Mutational analysis of a minibinder against a Rhodococcus MarR-type protein

The starting design is a 94-residue helical minibinder that lays its second and third helices against a mostly helical surface of its target, an HTH marR-type domain-containing protein from Rhodococcus.

Target sequence: MSPLFPVDGFRVLDSMLTNARRVSRELNTILAEIGLREDSWRTLLALEARPGMLMSDIAEALTVSNATVTRLVNDLVDEGSVYRKPGPDDGRSIVVHLSRQGRQRLARANALIEGRLDFTPIAPSFHTLSR

Starting design: MSEFYKEFKEKYDRLKELVAEGVTEENRKEIFRLYAEISGFVDKEFAEQHRKIAAGELTDEEEENFEELEEEVDDLMYDLYEKIRDKVDELANQ

The two are predicted to dock like this:
């Protein structure tokens, strides 16, 4: 048996980063067929779960900068997938909503992912080493 | 246009029937692949109609007829998608 816990924390962190990159590559390959990028898809997914999100809520949900969200939302507005609307605070804020076209685009994206994604995450090996 | 709807409805009805027969772990990926194929078939037609609208090649009546068709097809497709998701969620709760 290898030492039980040498760099296990580092291996877990590396595994998470590695698997995230592998999933992202696969997702972007699938989503490219319908002209979506991963971040655009993640934005639509968040809006399906929570109608009417502030730009800052989207930035937090995706863990990206406000500048990135502005570009993502502008692109999605231009293609008709989302729209901006005055918020429930008497219009002091602007919220983003999923449009009908956006719901259809999200449904198609999710169906492509469900039908084609064949991804098994690489598990951290610390369980094998610690046995 | 009406030939498109006839072909769409044939594909849609076949998938709807398959979904009604049951969504299982064995057929789940195939059901989603079939859904995506129908979505692609629809998207190709709608992209062509939108090109014609932008180019001014449709009359106002033809454009209105297309918009009504577009709304109906989108509603049918989203309803079917939700039905598939509901059945998949039932599998997860077993």
């Amino acid at each position: 048996m290898s030492p039980l816990f040498p760099v296990d924390g580092f291996r877990v962190l590396d595994s998470m980063l590695t698997n995230a990159r592998r999933v992202s590559r696969e997702l972007n390959t699938i989503l490219a067929e319908i002209g979506l990028r991963e971040d655009s898809w993640r934005t639509l997914l968040a809006l399906e779960a929570r109608p009417g999100m502030l730009m800052s809520d989207i930035a937090e949900a995706l863990t990206v900068s406000n500048a990135t969200v502005t570009r993502l939302v502008n692109d999605l507005v231009d293609e008709g997938s989302v729209y901006r609307k005055p918020g429930p605070d008497d219009g002091r804020s602007i919220v983003v909503h999923l449009s009908r076209q956006g719901r259809q685009r999200l449904a198609r994206a999710n169906a492509l992912i469900e039908g084609r994604l064949d991804f098994t995450p690489i598990a951290p090996s610390f369980h094998t080493l610690s046995r | 246009m009406s030939e498109f709807y006839k072909e769409f409805k044939e594909k849609y009805d076949r998938l709807k029937e398959l979904v009604a027969e049951g969504v299982t772990e064995e057929n789940r990926k195939e059901i989603f692949r079939l859904y995506a194929e129908i979505s692609g078939f629809v998207d190709k037609e709608f992209a062509e109609q939108h090109r014609k609208i932008a180019a001014g090649e449709l009359t106002d009546e033809e454009e209105e007829n297309f918009e009504e068709l577009e709304e109906e097809v989108d509603d049918l497709m989203y309803d079917l998608y939700e039905k598939i998701r509901d059945k998949v969620d039932e599998l997860a709760n077993q």

On binder helix 2, Phe32, Tyr35 and Ala36 cover the target around Ala111 and Leu112, while Ser39 and Asp43 meet target Arg108. On binder helix 3, Tyr78 and Tyr81 lie over target Ala107, and Asp75 pairs with target Arg100. All structures and effects on binding described here come from computation, and none is measured.

1. The mutation Y78F removes the hydroxyl from binder Tyr78, which hydrogen-bonds to target Glu48 and rests against Arg103, Gln104 and Ala107. The variant ranks worse than the starting design and is set aside. Phenylalanine keeps the packing, but the bond to Glu48 is lost, as is one between binder Tyr81 and target Asn110, suggesting that the ring alone is not enough.

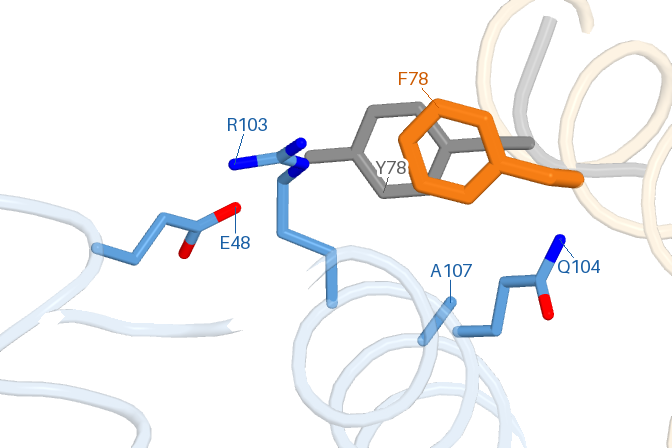
Y78F, with the old side chain in gray, the new one in orange, and target Glu48, Arg103, Gln104 and Ala107 in blue. The close-ups each come from a single predicted structure, whose polar contacts are dashed; the text follows the consensus of the predictions, so the two can differ.

2. F32W enlarges the helix 2 aromatic residue that lies against target Ala111 and Glu114. The variant is expected to be a stronger binder and becomes the current lead. Tryptophan touches the same residues and may cover them more fully, outweighing losses elsewhere, including the hydrogen bond from binder Lys29 to the backbone of target Glu114.

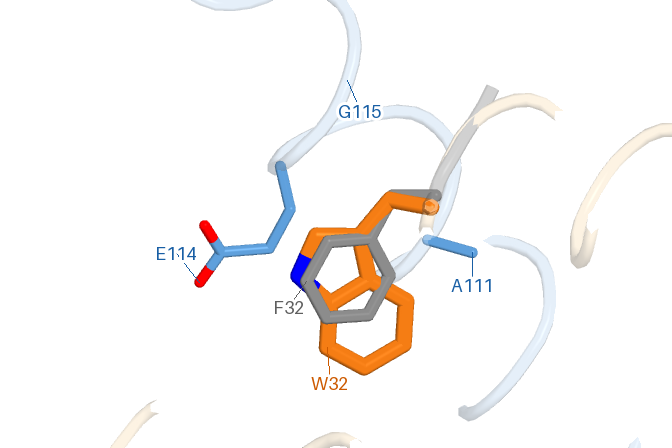
F32W beside target Ala111, Glu114 and Gly115.

3. D74L replaces a helix 3 aspartate that contacts target Arg100 and Gln104 and makes a backbone hydrogen bond to the latter. The mutation is predicted to stabilize the complex and is carried forward. Leucine packs against target Arg100, Gln101 and Gln104, and although the backbone bond disappears, binder Tyr35 and Ser39 gain hydrogen bonds to Gln104. A nonpolar side chain probably suits the aliphatic stems of these polar target residues.

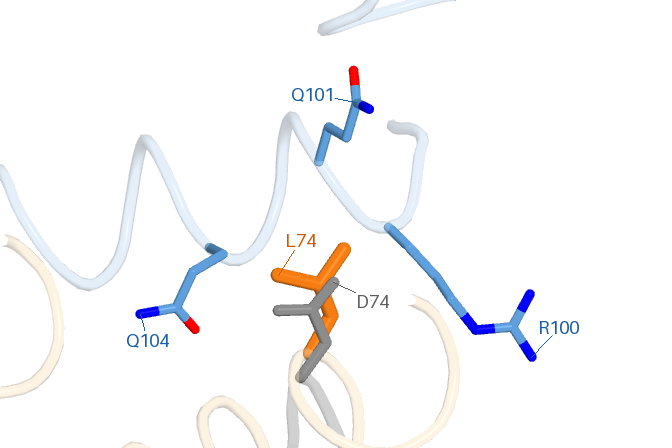
D74L with target Arg100, Gln101 and Gln104.

4. R14K exchanges one basic residue for another on helix 1, at a position without persistent target contact. The ranking is essentially unchanged, and the current lead keeps Arg14. Lysine also stays clear of the target and preserves the charge, which likely explains the tolerance.

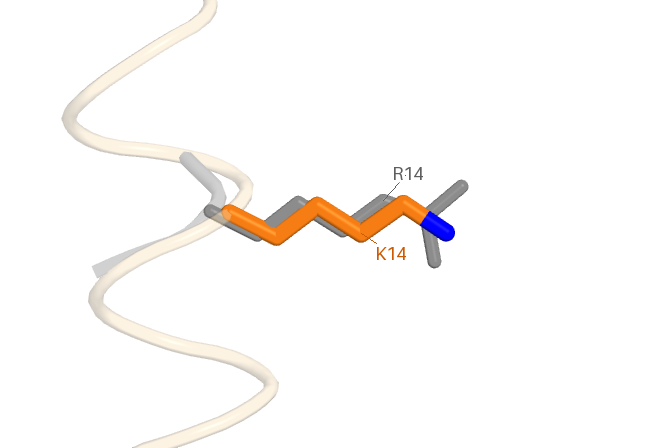
R14K, with no target residue near enough to be drawn.

5. K44D reverses the charge of a helix 2 residue that has no stable partner on the target. This is predicted to destabilize the complex greatly, so Lys44 stays. Aspartate finds no partner either, and the contacts do not explain the result.

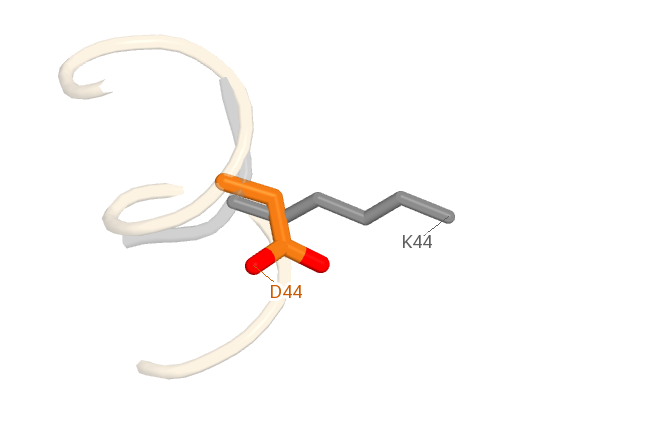
K44D, with no target residue in drawing range.

6. Y81R substitutes arginine for the helix 3 tyrosine that sits on target Ala107 and Asn110 and hydrogen-bonds to the latter. The variant ranks far worse and is dropped. The model cannot place it reliably, so its new contacts are unknown. A flexible cation is plausibly a poor replacement for a ring lying on an arginine-rich target helix.

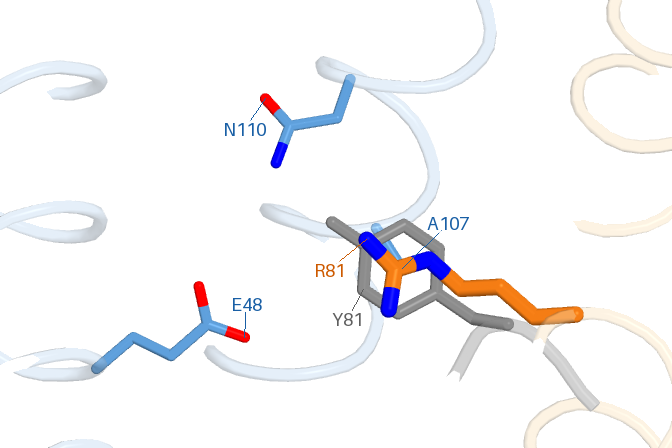
Y81R near target Glu48, Ala107 and Asn110.

7. G40A adds a methyl group on helix 2, where glycine only grazes target Arg108. Predicted binding stays about the same, and the mutation is not kept. Alanine makes equally marginal contact, perhaps because it is too short to bridge the gap.

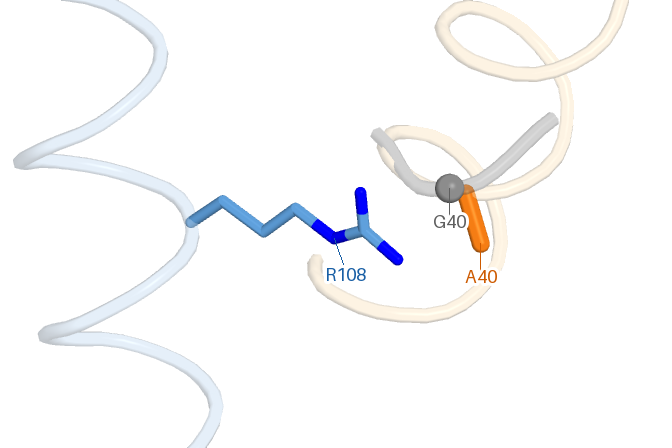
G40A opposite target Arg108.

8. G40I places a larger side chain at the same glycine, at the fringe of target Arg108, while E48K reverses the charge of the binder's own Glu48, which has no regular target contact. Together they are predicted to stabilize the complex, and the variant becomes the current lead. Ile40 reaches target Ile34 and Arg108, and binder Ser39 gains a hydrogen bond to Arg108, though binder Asp75 loses a salt bridge to target Arg103. Lys48 remains outside the interface. The added packing is a plausible cause, but neither mutation is tested alone.

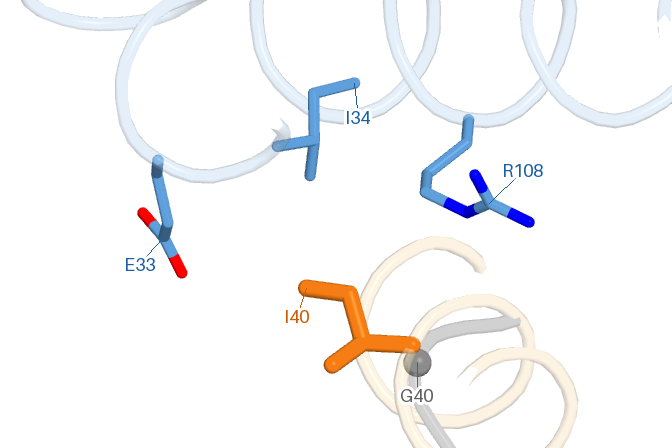
G40I with target Glu33, Ile34 and Arg108.

9. L76E puts a charge in place of a helix 3 leucine that does not engage the target. The variant ranks level with the current lead, which is retained. Glutamate makes no lasting contact itself. Binder Glu70 gains a hydrogen bond to target Gln101 and binder Asp75 regains its salt bridge to target Arg103, so extra polar contacts apparently need not bring a net benefit.

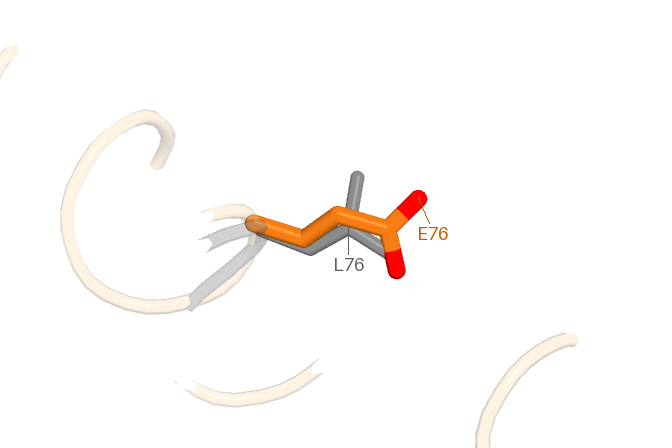
L76E, with no target residue close enough to show.

10. S39A strips the hydroxyl from the helix 2 serine that hydrogen-bonds to target Gln104 and Arg108 and leans on the latter. The result is expected to be a much weaker binder, and Ser39 is retained. Alanine still touches Arg108 but forms neither bond, and binder Ile40 loses its contact with that arginine. The hydroxyl may hold Arg108 in position for the neighboring packing.

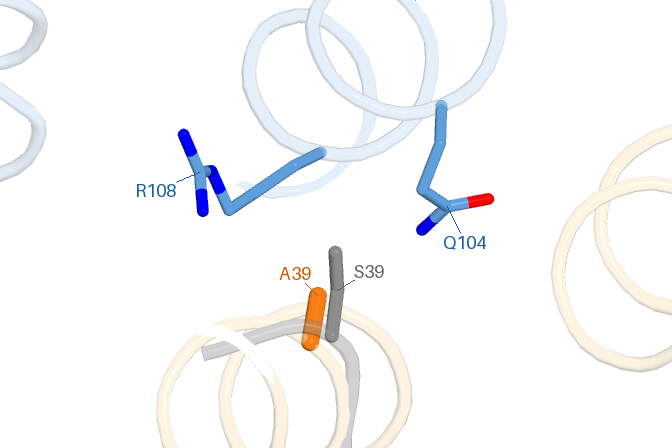
S39A beside target Gln104 and Arg108.

11. K16E reverses a charge on helix 1, away from the interface. The predicted stability of the complex hardly moves, and the current lead stands. Glutamate likewise has no consistent target contact, which probably accounts for the indifference.

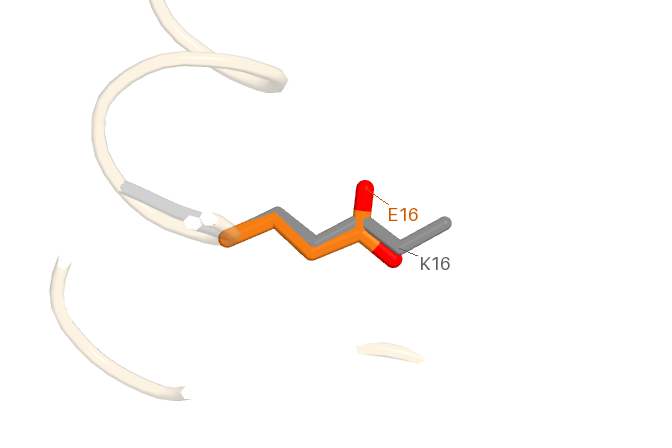
K16E, too far from the target for any of its residues to appear.

12. L18K replaces a helix 1 leucine that also lacks sustained contact with the target. The variant ranks about the same and is not adopted. Lysine does not engage the target either, consistent with helix 1 having little direct role in recognition.

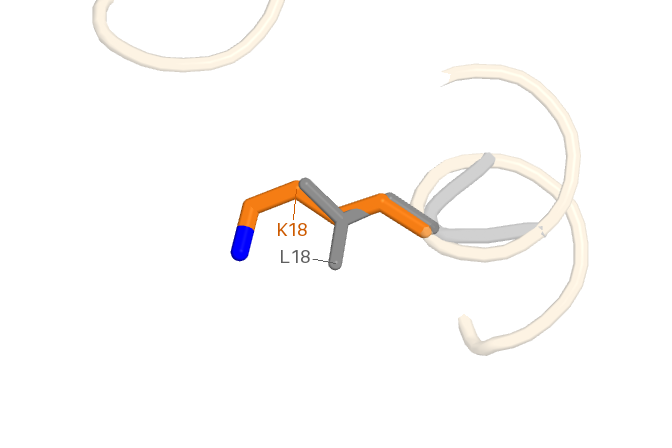
L18K, with no target residue nearby to draw.

13. S39A and I40G together trim the serine bonded to target Gln104 and Arg108 and the isoleucine packed against target Ile34 and Arg108. The pair is predicted to destabilize the complex and is discarded. Ala39 retains only packing with Arg108, which Gly40 scarcely reaches. Target Gln104 also loses its hydrogen bond with binder Tyr35, and a new one with binder Asp43 seems insufficient to compensate.

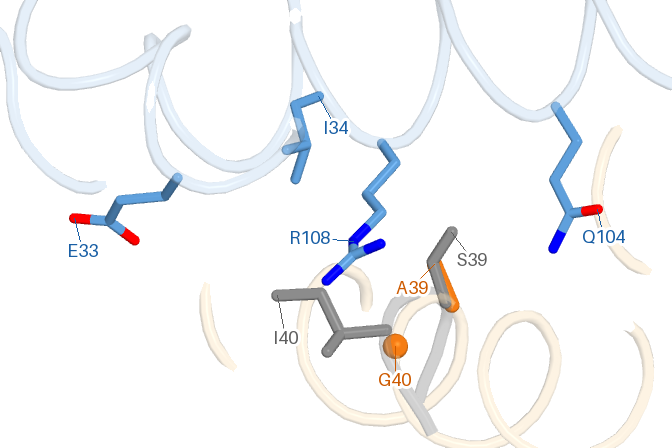
S39A and I40G with target Glu33, Ile34, Gln104 and Arg108.

14. S39A, at the serine linking target Gln104 and Arg108, is next combined with K44D, at a lysine with no direct partner. This variant ranks worse, leaving the current lead in place. Ala39 touches Arg108 without hydrogen bonding, Asp44 stays unpaired, and binder Ile40 separates from target Ile34 and Arg108, losses that probably contribute. The contacts do not explain why the penalty is milder than for either mutation alone, although K44D alone is assessed on an earlier lead.

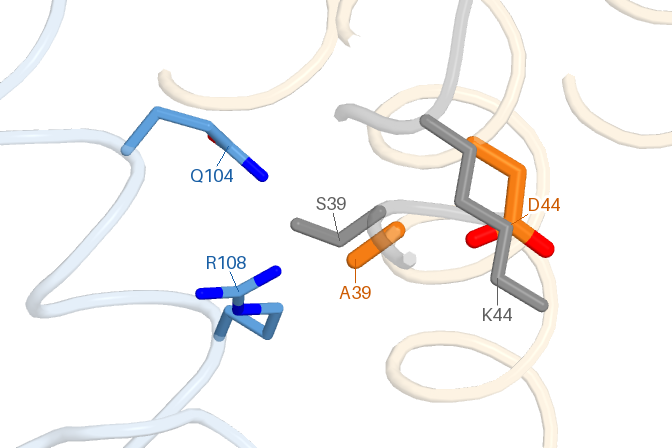
S39A and K44D with target Gln104 and Arg108.

15. A36I enlarges a helix 2 alanine seated against target Ala111 and Leu112. A much weaker binder is expected, so Ala36 remains. Isoleucine touches the same pair, but binder Lys29 and Arg33 lose their hydrogen bonds to the backbone of target Leu117 and Gly115, respectively. The branched side chain likely wedges the helices apart.

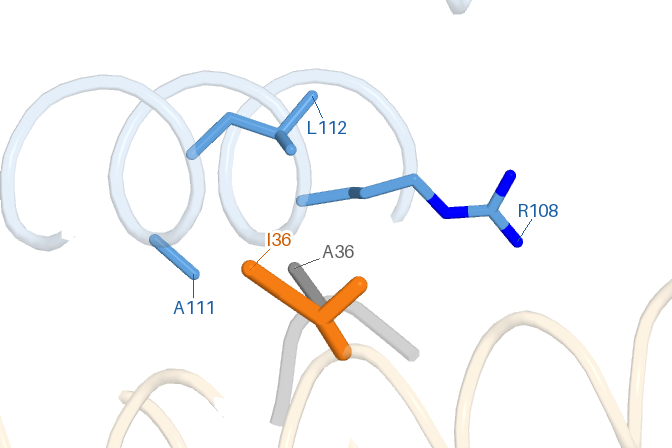
A36I facing target Arg108, Ala111 and Leu112.

16. E17K changes a helix 1 glutamate outside the interface, and S39A again alters the serine bonded to target Gln104 and Arg108. The combination is predicted to destabilize the complex severely and is not carried forward. Lys17 gains no partner, Ala39 merely rests on Arg108, and packing is lost between binder Ile40 and target Ile34 and Arg108, and between binder Asp75 and target Arg100. Given variant 10, the missing hydroxyl could suffice to explain the outcome.

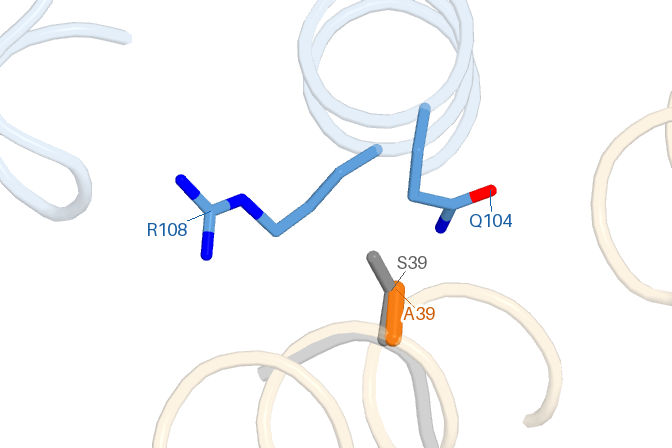
S39A near target Gln104 and Arg108.

17. L74M and M77F alter two helix 3 residues: the leucine against target Arg100 and Gln104, and the methionine against Gln104. The variant ranks far worse than the current lead and is set aside. Met74 trades Arg100 for target Arg108, keeping contact with Gln104 and adding a backbone hydrogen bond to it, while Phe77 makes no stable contact. Binder Tyr35 loses its interactions with target Gln104 and Ala107, and binder Ala36 leaves target Ala111. The new shapes may disturb how helix 2 sits, but their separate effects are unresolved.

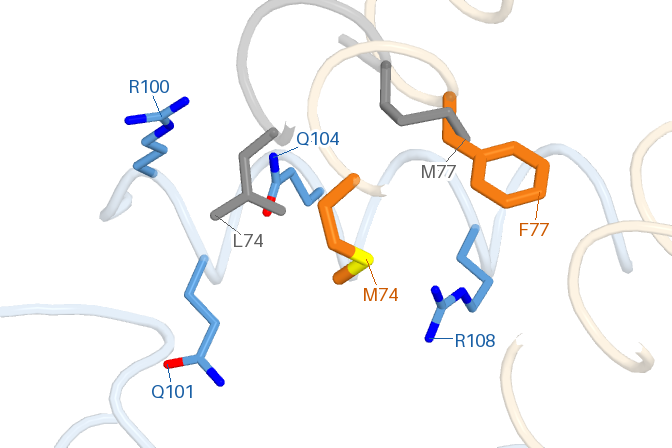
L74M and M77F with target Arg100, Gln101, Gln104 and Arg108.

The best design overall is variant 8, which carries F32W, G40I, E48K and D74L. It ranks far better than the starting design, and its interface is predicted with confidence.

Final design: MSEFYKEFKEKYDRLKELVAEGVTEENRKEIWRLYAEISIFVDKEFAKQHRKIAAGELTDEEEENFEELEEEVLDLMYDLYEKIRDKVDELANQ

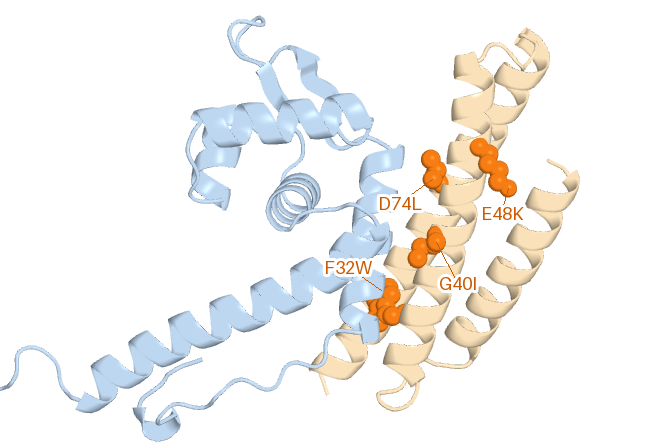
The final complex, with the target in pale blue, the binder in pale orange and the side chains that differ from the start as orange spheres.

Against this target, the predictions favor a binder whose helices 2 and 3 fit closely along the stretch from target Arg100 to Gly115. Aromatic residues suit the surface around target Ala107 and Ala111: tryptophan at binder position 32, and tyrosines at 35, 78 and 81, which also hydrogen-bond to target Gln104, Glu48 and Asn110, respectively. Small residues are preferred at binder positions 36 and 39, with alanine allowing close approach and serine bonding to target Gln104 and Arg108. Leucine is favored at binder position 74, with Met77 alongside, as is isoleucine at 40, at least together with Lys48. Binder Asp43, Glu71 and Asp75 supply negative charge opposite target Arg108 and Arg100.

The predictions disfavor removing the hydroxyl of binder Ser39 or Tyr78, adding branched bulk at 36, placing arginine at 81, or combining Met74 with Phe77. Single mutations at the noncontacting binder positions 14, 16, 18 and 76 make little difference, but aspartate at 44 is disfavored even without a steady contact with the target.